Biochemist: This site on a bacterial mRNA interferase mixes greasy side chains with charges of both signs. How does a binder cover the former without stranding the latter?

The target: MFKRGSVYLAKTRPVLIIQTDLLNATQHTTVTILPLTTQLIDNSYPLRYRLKKREKLQQTSEILCDQIRTIDINRLATQAIATLTQQELYEVEEQVKILLDFS

The starting 84-residue minibinder: GDDDDDDDFDFGADFDDRYYNRLARIIYRLAVNNPNLSIRRLRRLIRILRRKLRRPEKLSPRQVRLFRRALRIFRRRLRALEAQ

A model of the two together, with the target as the first chain:
Amino acid sequence: MFKRGSVYLAKTRPVLIIQTDLLNATQHTTVTILPLTTQLIDNSYPLRYRLKKREKLQQTSEILCDQIRTIDINRLATQAIATLTQQELYEVEEQVKILLDFS
Amino acid sequence: GDDDDDDDFDFGADFDDRYYNRLARIIYRLAVNNPNLSIRRLRRLIRILRRKLRRPEKLSPRQVRLFRRALRIFRRRLRALEAQ
């Protein structure tokens, strides 16, 4: 099952799943993601969240919090390459809320 | 057109003037429209703006104006919160 807060490869690009696991558990055919890039820009808050390398994510990356996408699950590799902590995921969520004008 | 390695993703504008224009507008709108920013977020935004404004030659005049206006608003709000 794809997991909210984990990073997967969509073809060659890492993406963070931000979709609720309630949908992920239902064989939902699409998933909502934020892409990652290794082209770092300092002082980019709130547009980007910097994620240190970890697990199979071998380079420090930035999550593009303004580039929300819905993609077909068939584009995702089945194994997560990294997982955010709860605090990291919370910070990403707060940046997305700012960018979408949610309370 | 925009068909790169990942069809749904646009990474091509990440480092040009359009990116910095977008960042400046977002930060300014955040300053004007978001009265509920925490002390921690205000301090982070102020630090970011001070760093951007240390090298104004890398910014357009409009970007400098928006960053300075936002910085003034964030500092005023931070002082008000710290006085509580």
């Amino acid at each position: 099952m794809f997991k909210r807060g984990s990073v997967y490869l969509a073809k060659t690009r890492p993406v963070l799943i931000i979709q609720t696991d309630l949908l992920n558990a239902t064989q939902h055919t699409t998933v909502t993601i934020l892409p990652l890039t290794t082209q770092l820009i300092d002082n980019s808050y709130p547009l980007r969240y910097r994620l240190k390398k970890r697990e199979k994510l071998q380079q420090t990356s930035e999550i593009l919090c303004d580039q929300i996408r819905t993609i077909d699950i068939n584009r995702l590799a089945t194994q997560a390459i990294a997982t955010l902590t709860q605090q990291e995921l919370y910070e990403v969520e707060e940046q997305v809320k700012i960018l979408l004008d949610f309370s | 057109g925009d068909d790169d390695d990942d069809d749904d993703f646009d990474f091509g504008a990440d480092f040009d003037d359009r990116y910095y224009n977008r960042l400046a507008r977002i930060i300014y709108r955040l300053a004007v429209n978001n009265p509920n920013l925490s002390i921690r977020r205000l301090r982070r935004l102020i630090r970011i703006l001070r760093r951007k404004l240390r090298r104004p030659e890398k910014l357009s005049p409009r970007q400098v104006r928006l960053f300075r206006r936002a910085l003034r608003i964030f500092r005023r709000r931070l002082r008000a919160l710290e006085a509580q």

Structural biologist: The complexes are modelled, so every structure and outcome is predicted rather than measured. Each round mutates the incumbent, the best binder so far, and only improvements carry forward.

Biochemist: Do F11→Y, I27→D, R40→D and R51→F make a stronger binder or a weaker one?

Structural biologist: A weaker one, predictions say. Originally, loop residue F11 rests against target R13, P35 and L64, I27 grazes target Y45 and P46, and R51 meets target N43. The variant has no reliable pose, but reversing R40's charge plausibly repels its partner, target E91.

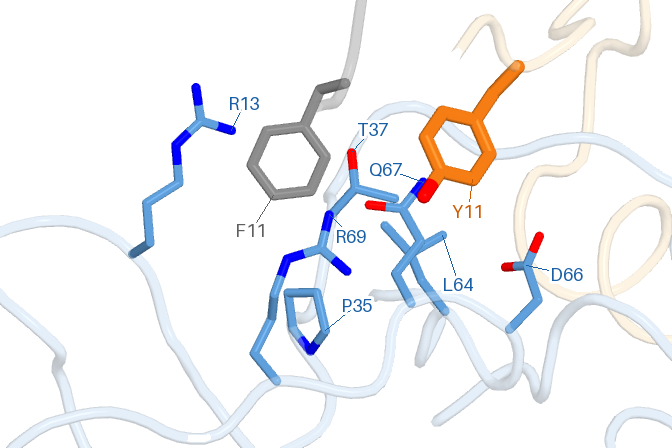
F11→Y overlaid on the earlier pose near target R13, P35 and L64, with the old side chain gray, the new orange and target residues blue. In every panel, a dashed line is a polar contact in that particular model; a bond that most other predictions lack is treated as absent in the text.

Biochemist: True or false: D8→A, R44→Q and K52→Q cost binding.

Structural biologist: True, as modelled. Loop residue D8 only brushes target R69. In helix 2, R44 pairs with target E91 and K52 hydrogen-bonds to target D42's backbone. The replacements cannot be placed reliably, leaving the cause open.

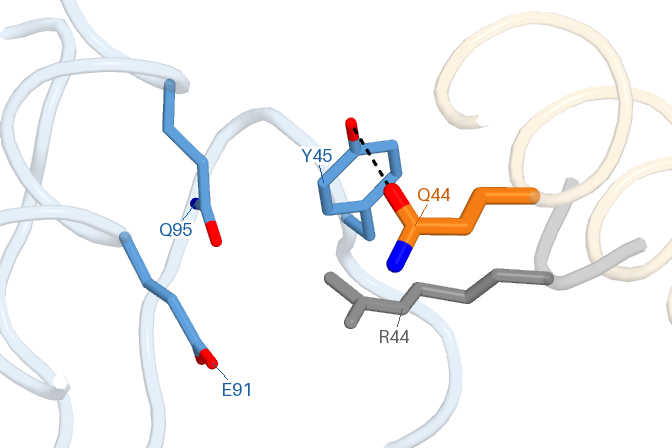
R44→Q beside target Y45 and E91.

Biochemist: What is the impact of Y19→F, N34→R and I48→T?

Structural biologist: Positive, by prediction, giving a new incumbent. In helix 1, F19 keeps target I41 and L47 and adds S44. Loop position 34, previously unengaged, gains a salt bridge to target D101 and a hydrogen bond to I98's backbone, probably through arginine's reach and charge. T48 keeps target N43 but releases Y45. The credit cannot be divided.

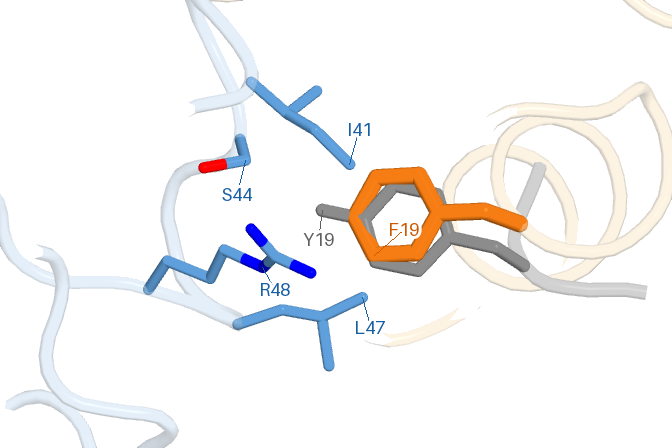
Y19→F beside target I41, S44 and L47.

Biochemist: With F11→Y, A13→E and L45→Y, is binding tighter or looser?

Structural biologist: Far looser, in the prediction, with no dependable pose. The incumbent's F11 touches target R13, P35 and L36, A13 skims target Q39, and L45 in helix 2 meets target Y45. Larger, more polar replacements may fit poorly.

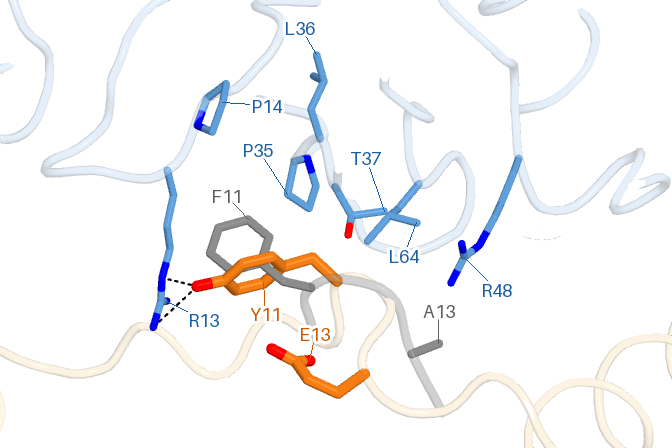
F11→Y and A13→E near target R13, P35 and R48.

Biochemist: What happens to affinity with D5→V, D7→S and F9→M?

Structural biologist: Predicted affinity holds about steady, so the incumbent stays. In the binder's opening loop, V5 grazes target R69, S7 drops a faint contact with target R75, and M9 loses phenylalanine's packing against R69. Those losses seem cheap or offset.

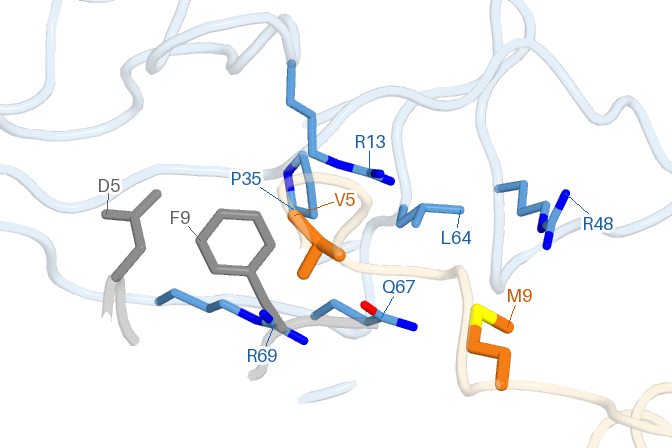
F9→M and D5→V near target P35 and R69, with the old binder overlaid on the new pose.

Biochemist: Stronger or weaker with G12→A, F15→L, F19→H and R34→F?

Structural biologist: Weaker, as computed. Position 12 loses a glancing touch, and the smaller L15 only skims target Q39, where phenylalanine covers Q39, L40 and I41. H19 hydrogen-bonds to target S44, but F34 cannot keep the salt bridge to target D101. Reduced loop packing may contribute.

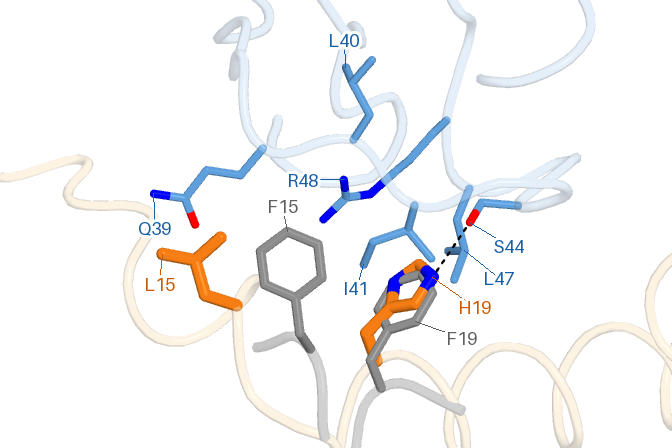
F19→H and F15→L near target Q39, I41 and S44.

Biochemist: True or false: F9→Y, R34→L and R51→I sacrifice binding.

Structural biologist: True, a loss is predicted. The original residues contact target R69, D101 and N43, respectively. Leucine cannot pair with a carboxylate, but without a trustworthy pose the blame stays unassigned.

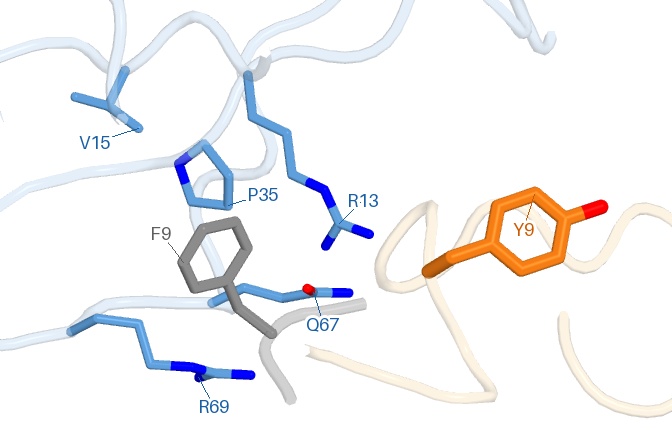
F9→Y overlaid on the earlier pose near target P35 and R69.

Biochemist: How would you describe the effect of L30→A, T48→I and K52→V?

Structural biologist: Negative, the models suggest. Shortening L30 in helix 1 removes its contact with target I98. I48 trades target N43 for Y45, and V52 loses the hydrogen bond to target D42's backbone. Uncovering the hydrophobic I98 could be costly.

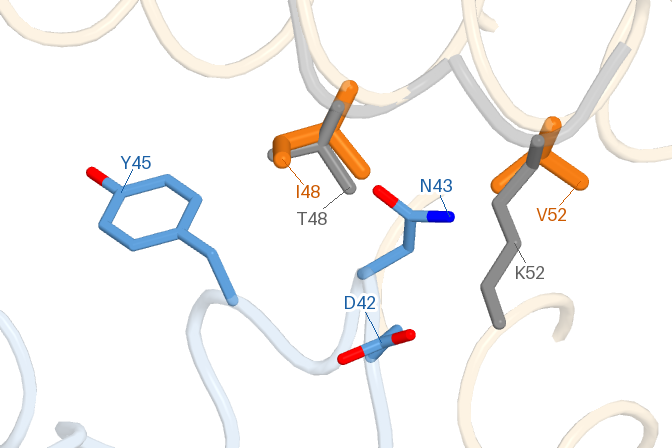
T48→I and K52→V beside target D42, N43 and Y45.

Biochemist: Do D5→E, L23→N and R41→Q tighten or loosen binding?

Structural biologist: They are expected to loosen it. D5 has no steady partner, but L23 in helix 1 lies against target S44 and L47, and R41 engages target E94 and I98. The new pose is uncertain, though a polar amide may suit L47 poorly.

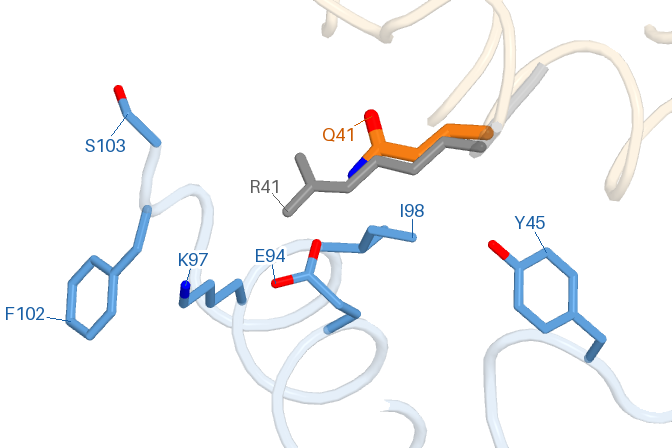
R41→Q near target E94 and I98.

Biochemist: Where does affinity go with L30→N, R40→I and K52→E?

Structural biologist: Computed affinity falls sharply, and no convincing pose emerges. The mutations threaten packing against target I98, pairing with E91 and hydrogen bonding to D42, respectively. The new glutamate might also repel that aspartate.

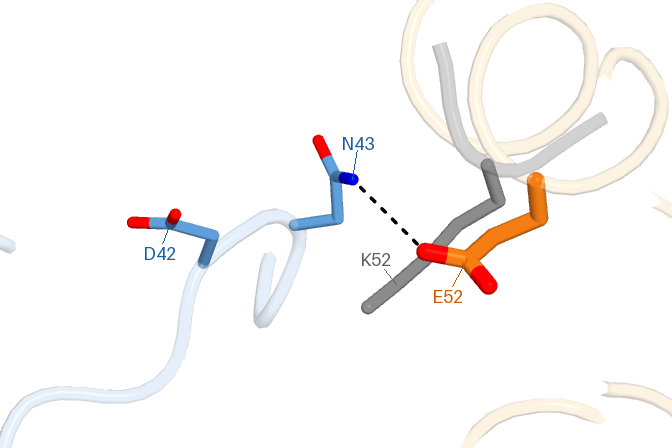
K52→E beside target D42 and N43.

Biochemist: Is the binder stronger or weaker with F19→L, R41→Q and R44→F?

Structural biologist: Weaker, by prediction. It gives up the ring against target I41, S44 and L47, plus the arginines pairing with target E94 and E91. Whether the replacements make useful contacts is unresolved.

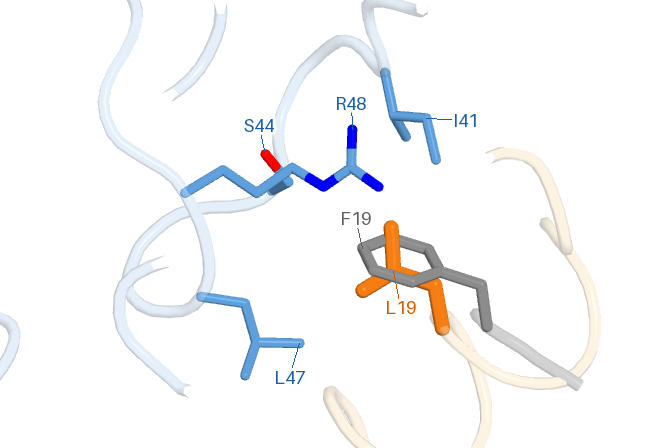
F19→L near target I41, S44 and L47.

Biochemist: True or false: D17→R, R41→V, R44→Q and K52→Q cost binding.

Structural biologist: False; predicted binding improves, and this becomes the incumbent. Position 17 in helix 1 stays unengaged. V41 and Q44 surrender their salt bridges but retain target I98 and Y45, while Q52 hydrogen-bonds to the backbone of target N43 as well as D42. Both glutamines also appear in an earlier losing variant, so context evidently matters.

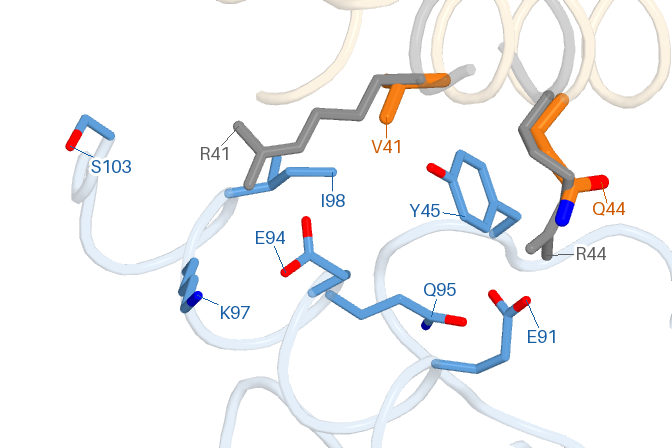
R41→V and R44→Q near target Y45, E91, E94 and I98.

Biochemist: What impact do A13→E, R34→N and Q52→V have?

Structural biologist: Negligible, as modelled. E13 leaves target Q39, N34 loses the salt bridge to target D101, and V52 keeps target N43 without the backbone hydrogen bonds. New links from binder Y20 to target D42 and binder R40 to target E94 may compensate.

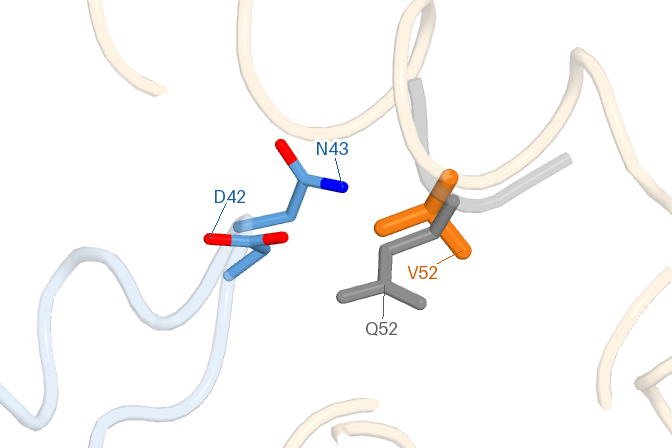
Q52→V beside target D42 and N43.

Biochemist: Tighter or looser with F11→W, L30→W and R51→S?

Structural biologist: Much looser, predictions say. W11 loses phenylalanine's hold on target P35 and R69, merely brushing Q67. W30 adds target P46 and L99 to I98, and S51 keeps target N43. Tryptophan may fit the loop badly, and wider contact elsewhere is no guarantee of a gain.

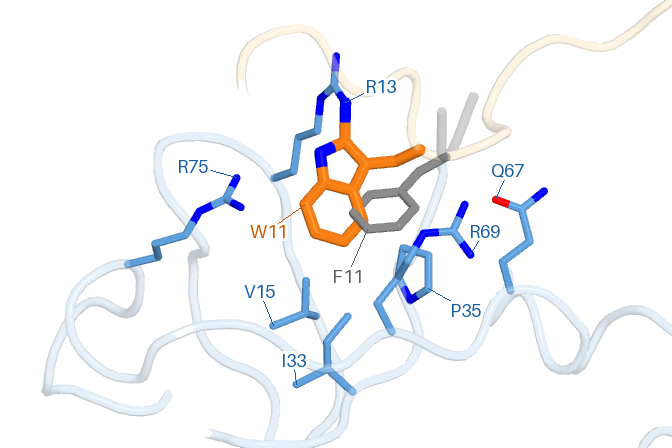
F11→W near target P35, Q67 and R69.

Biochemist: What happens to affinity with D8→T, F11→N, R34→M and L45→R?

Structural biologist: Modelled affinity drops steeply, and the binder sits differently. T8 remains peripheral, N11 leaves target P35 and R69 for Q39, M34 touches target D101 without pairing charges, and R45 moves from target Y45 to I98. Making two hydrophobic contacts polar plausibly unseats it.

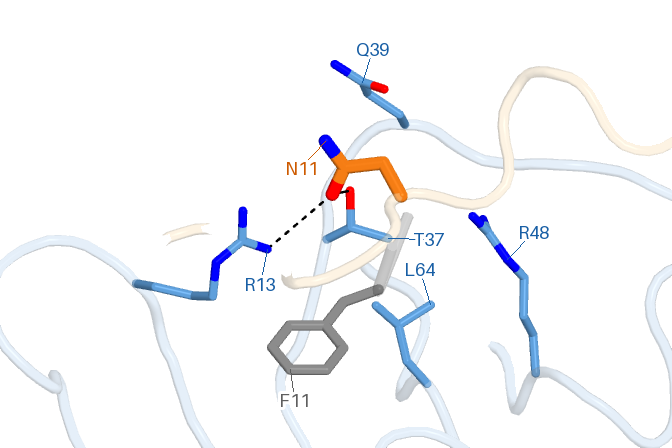
F11→N near target T37 and Q39, with the old binder overlaid on the new pose.

Biochemist: Do D6→F, D14→A and R51→G give a stronger binder or a weaker one?

Structural biologist: A far stronger one in the prediction, and the new incumbent. Loop position 6 exchanges a salt bridge with target R75 for packing against R13, V15 and I33 on the target's strands. A14 loses a faint touch on target R48, and G51 scarcely reaches target N43. Burying nonpolar surface under the ring is a likely explanation, though F6 is never tested alone.

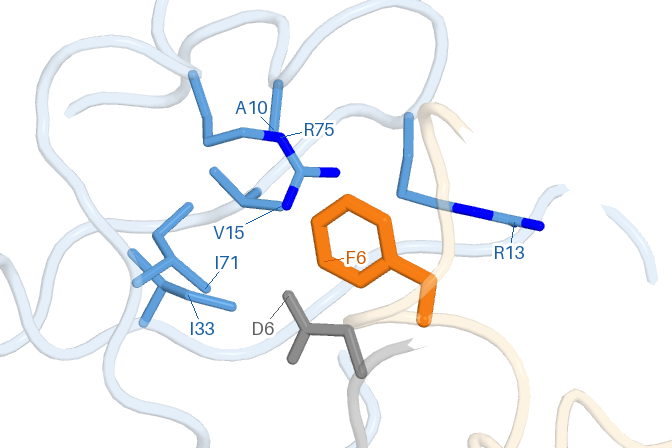
D6→F near target R13, V15 and I33, with the old binder overlaid on the new pose.

Biochemist: True or false: D2→Y, D5→E, F9→W and R40→M reduce binding.

Structural biologist: True, as computed. Y2 and E5 lose touch with target R75, M40 loses target E91, and W9 shifts from target P35 and Q67 to R13, P35 and R69. The salt bridges of binder D5 and R40 may be missed.

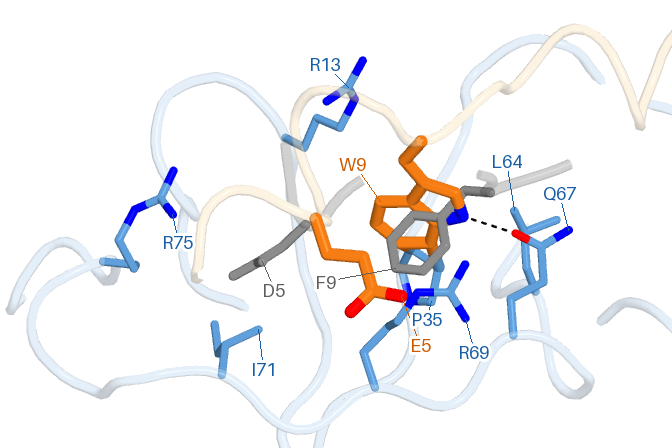
F9→W and D5→E near target P35, R69 and R75.

Biochemist: How do D8→A, D10→G and the binder's own R75→K affect binding?

Structural biologist: Negligibly, by prediction. A8 gives up a salt bridge to target R69 and grazes T37, while binder F15 gains target I41, perhaps compensating. Loop position 10 and position 75 in helix 3 have no steady partner before or after.

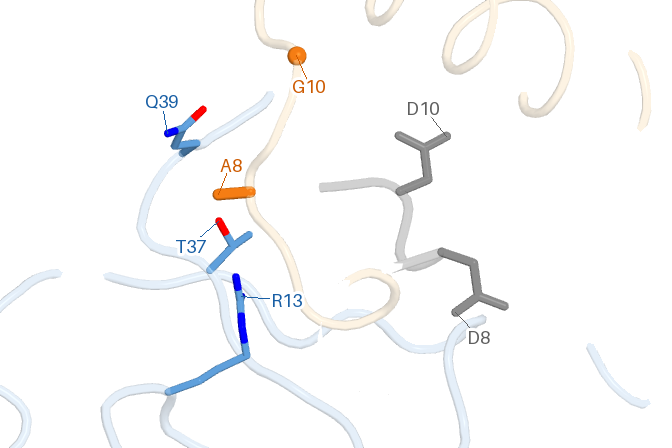
D8→A and D10→G near target R13, T37 and Q39, with the old binder overlaid on the new pose.

Biochemist: Which design is best overall?

Structural biologist: The one carrying D6→F, D14→A, D17→R, Y19→F, N34→R, R41→V, R44→Q, I48→T, R51→G and K52→Q. It is predicted to bind far better than the start, with a confidently modelled interface.

Its sequence: GDDDDFDDFDFGAAFDRRFYNRLARIIYRLAVNRPNLSIRVLRQLIRTLRGQLRRPEKLSPRQVRLFRRALRIFRRRLRALEAQ

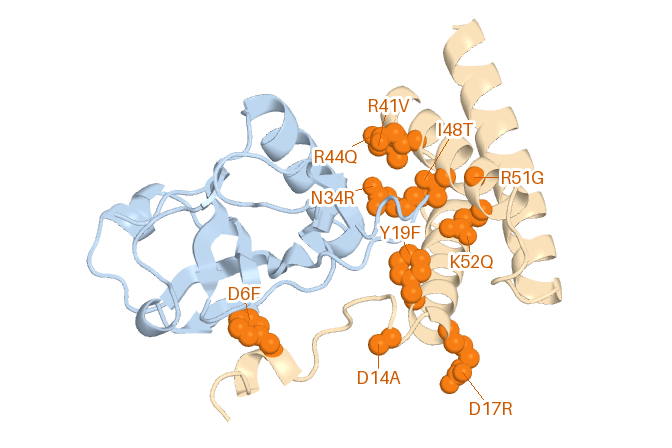
The final complex, with the target pale blue, the binder pale orange and side chains that differ from the start as orange spheres.

Biochemist: So what does this target want?

Structural biologist: The predictions favor hydrophobic packing with polar partners alongside, though grouped mutations make each preference an inference. In the binder's loop, phenylalanines at 6, 9 and 11 cover the target's strands around V15, I33, P35 and T37. On the helices, F19 and L23 cover target L47, I26 meets target P46 and L99, L30 and V41 meet target I98, and L45 meets target Y45.

Among polar contacts, they favor R40 opposite target E91 and accommodate D5 opposite target R75. The bonds made by binder D8, R34 and Q52 appear replaceable. They argue against replacing F11, even with another aromatic, swapping L23, L30 or L45 for polar or very differently sized residues, and removing the positive charge at 40.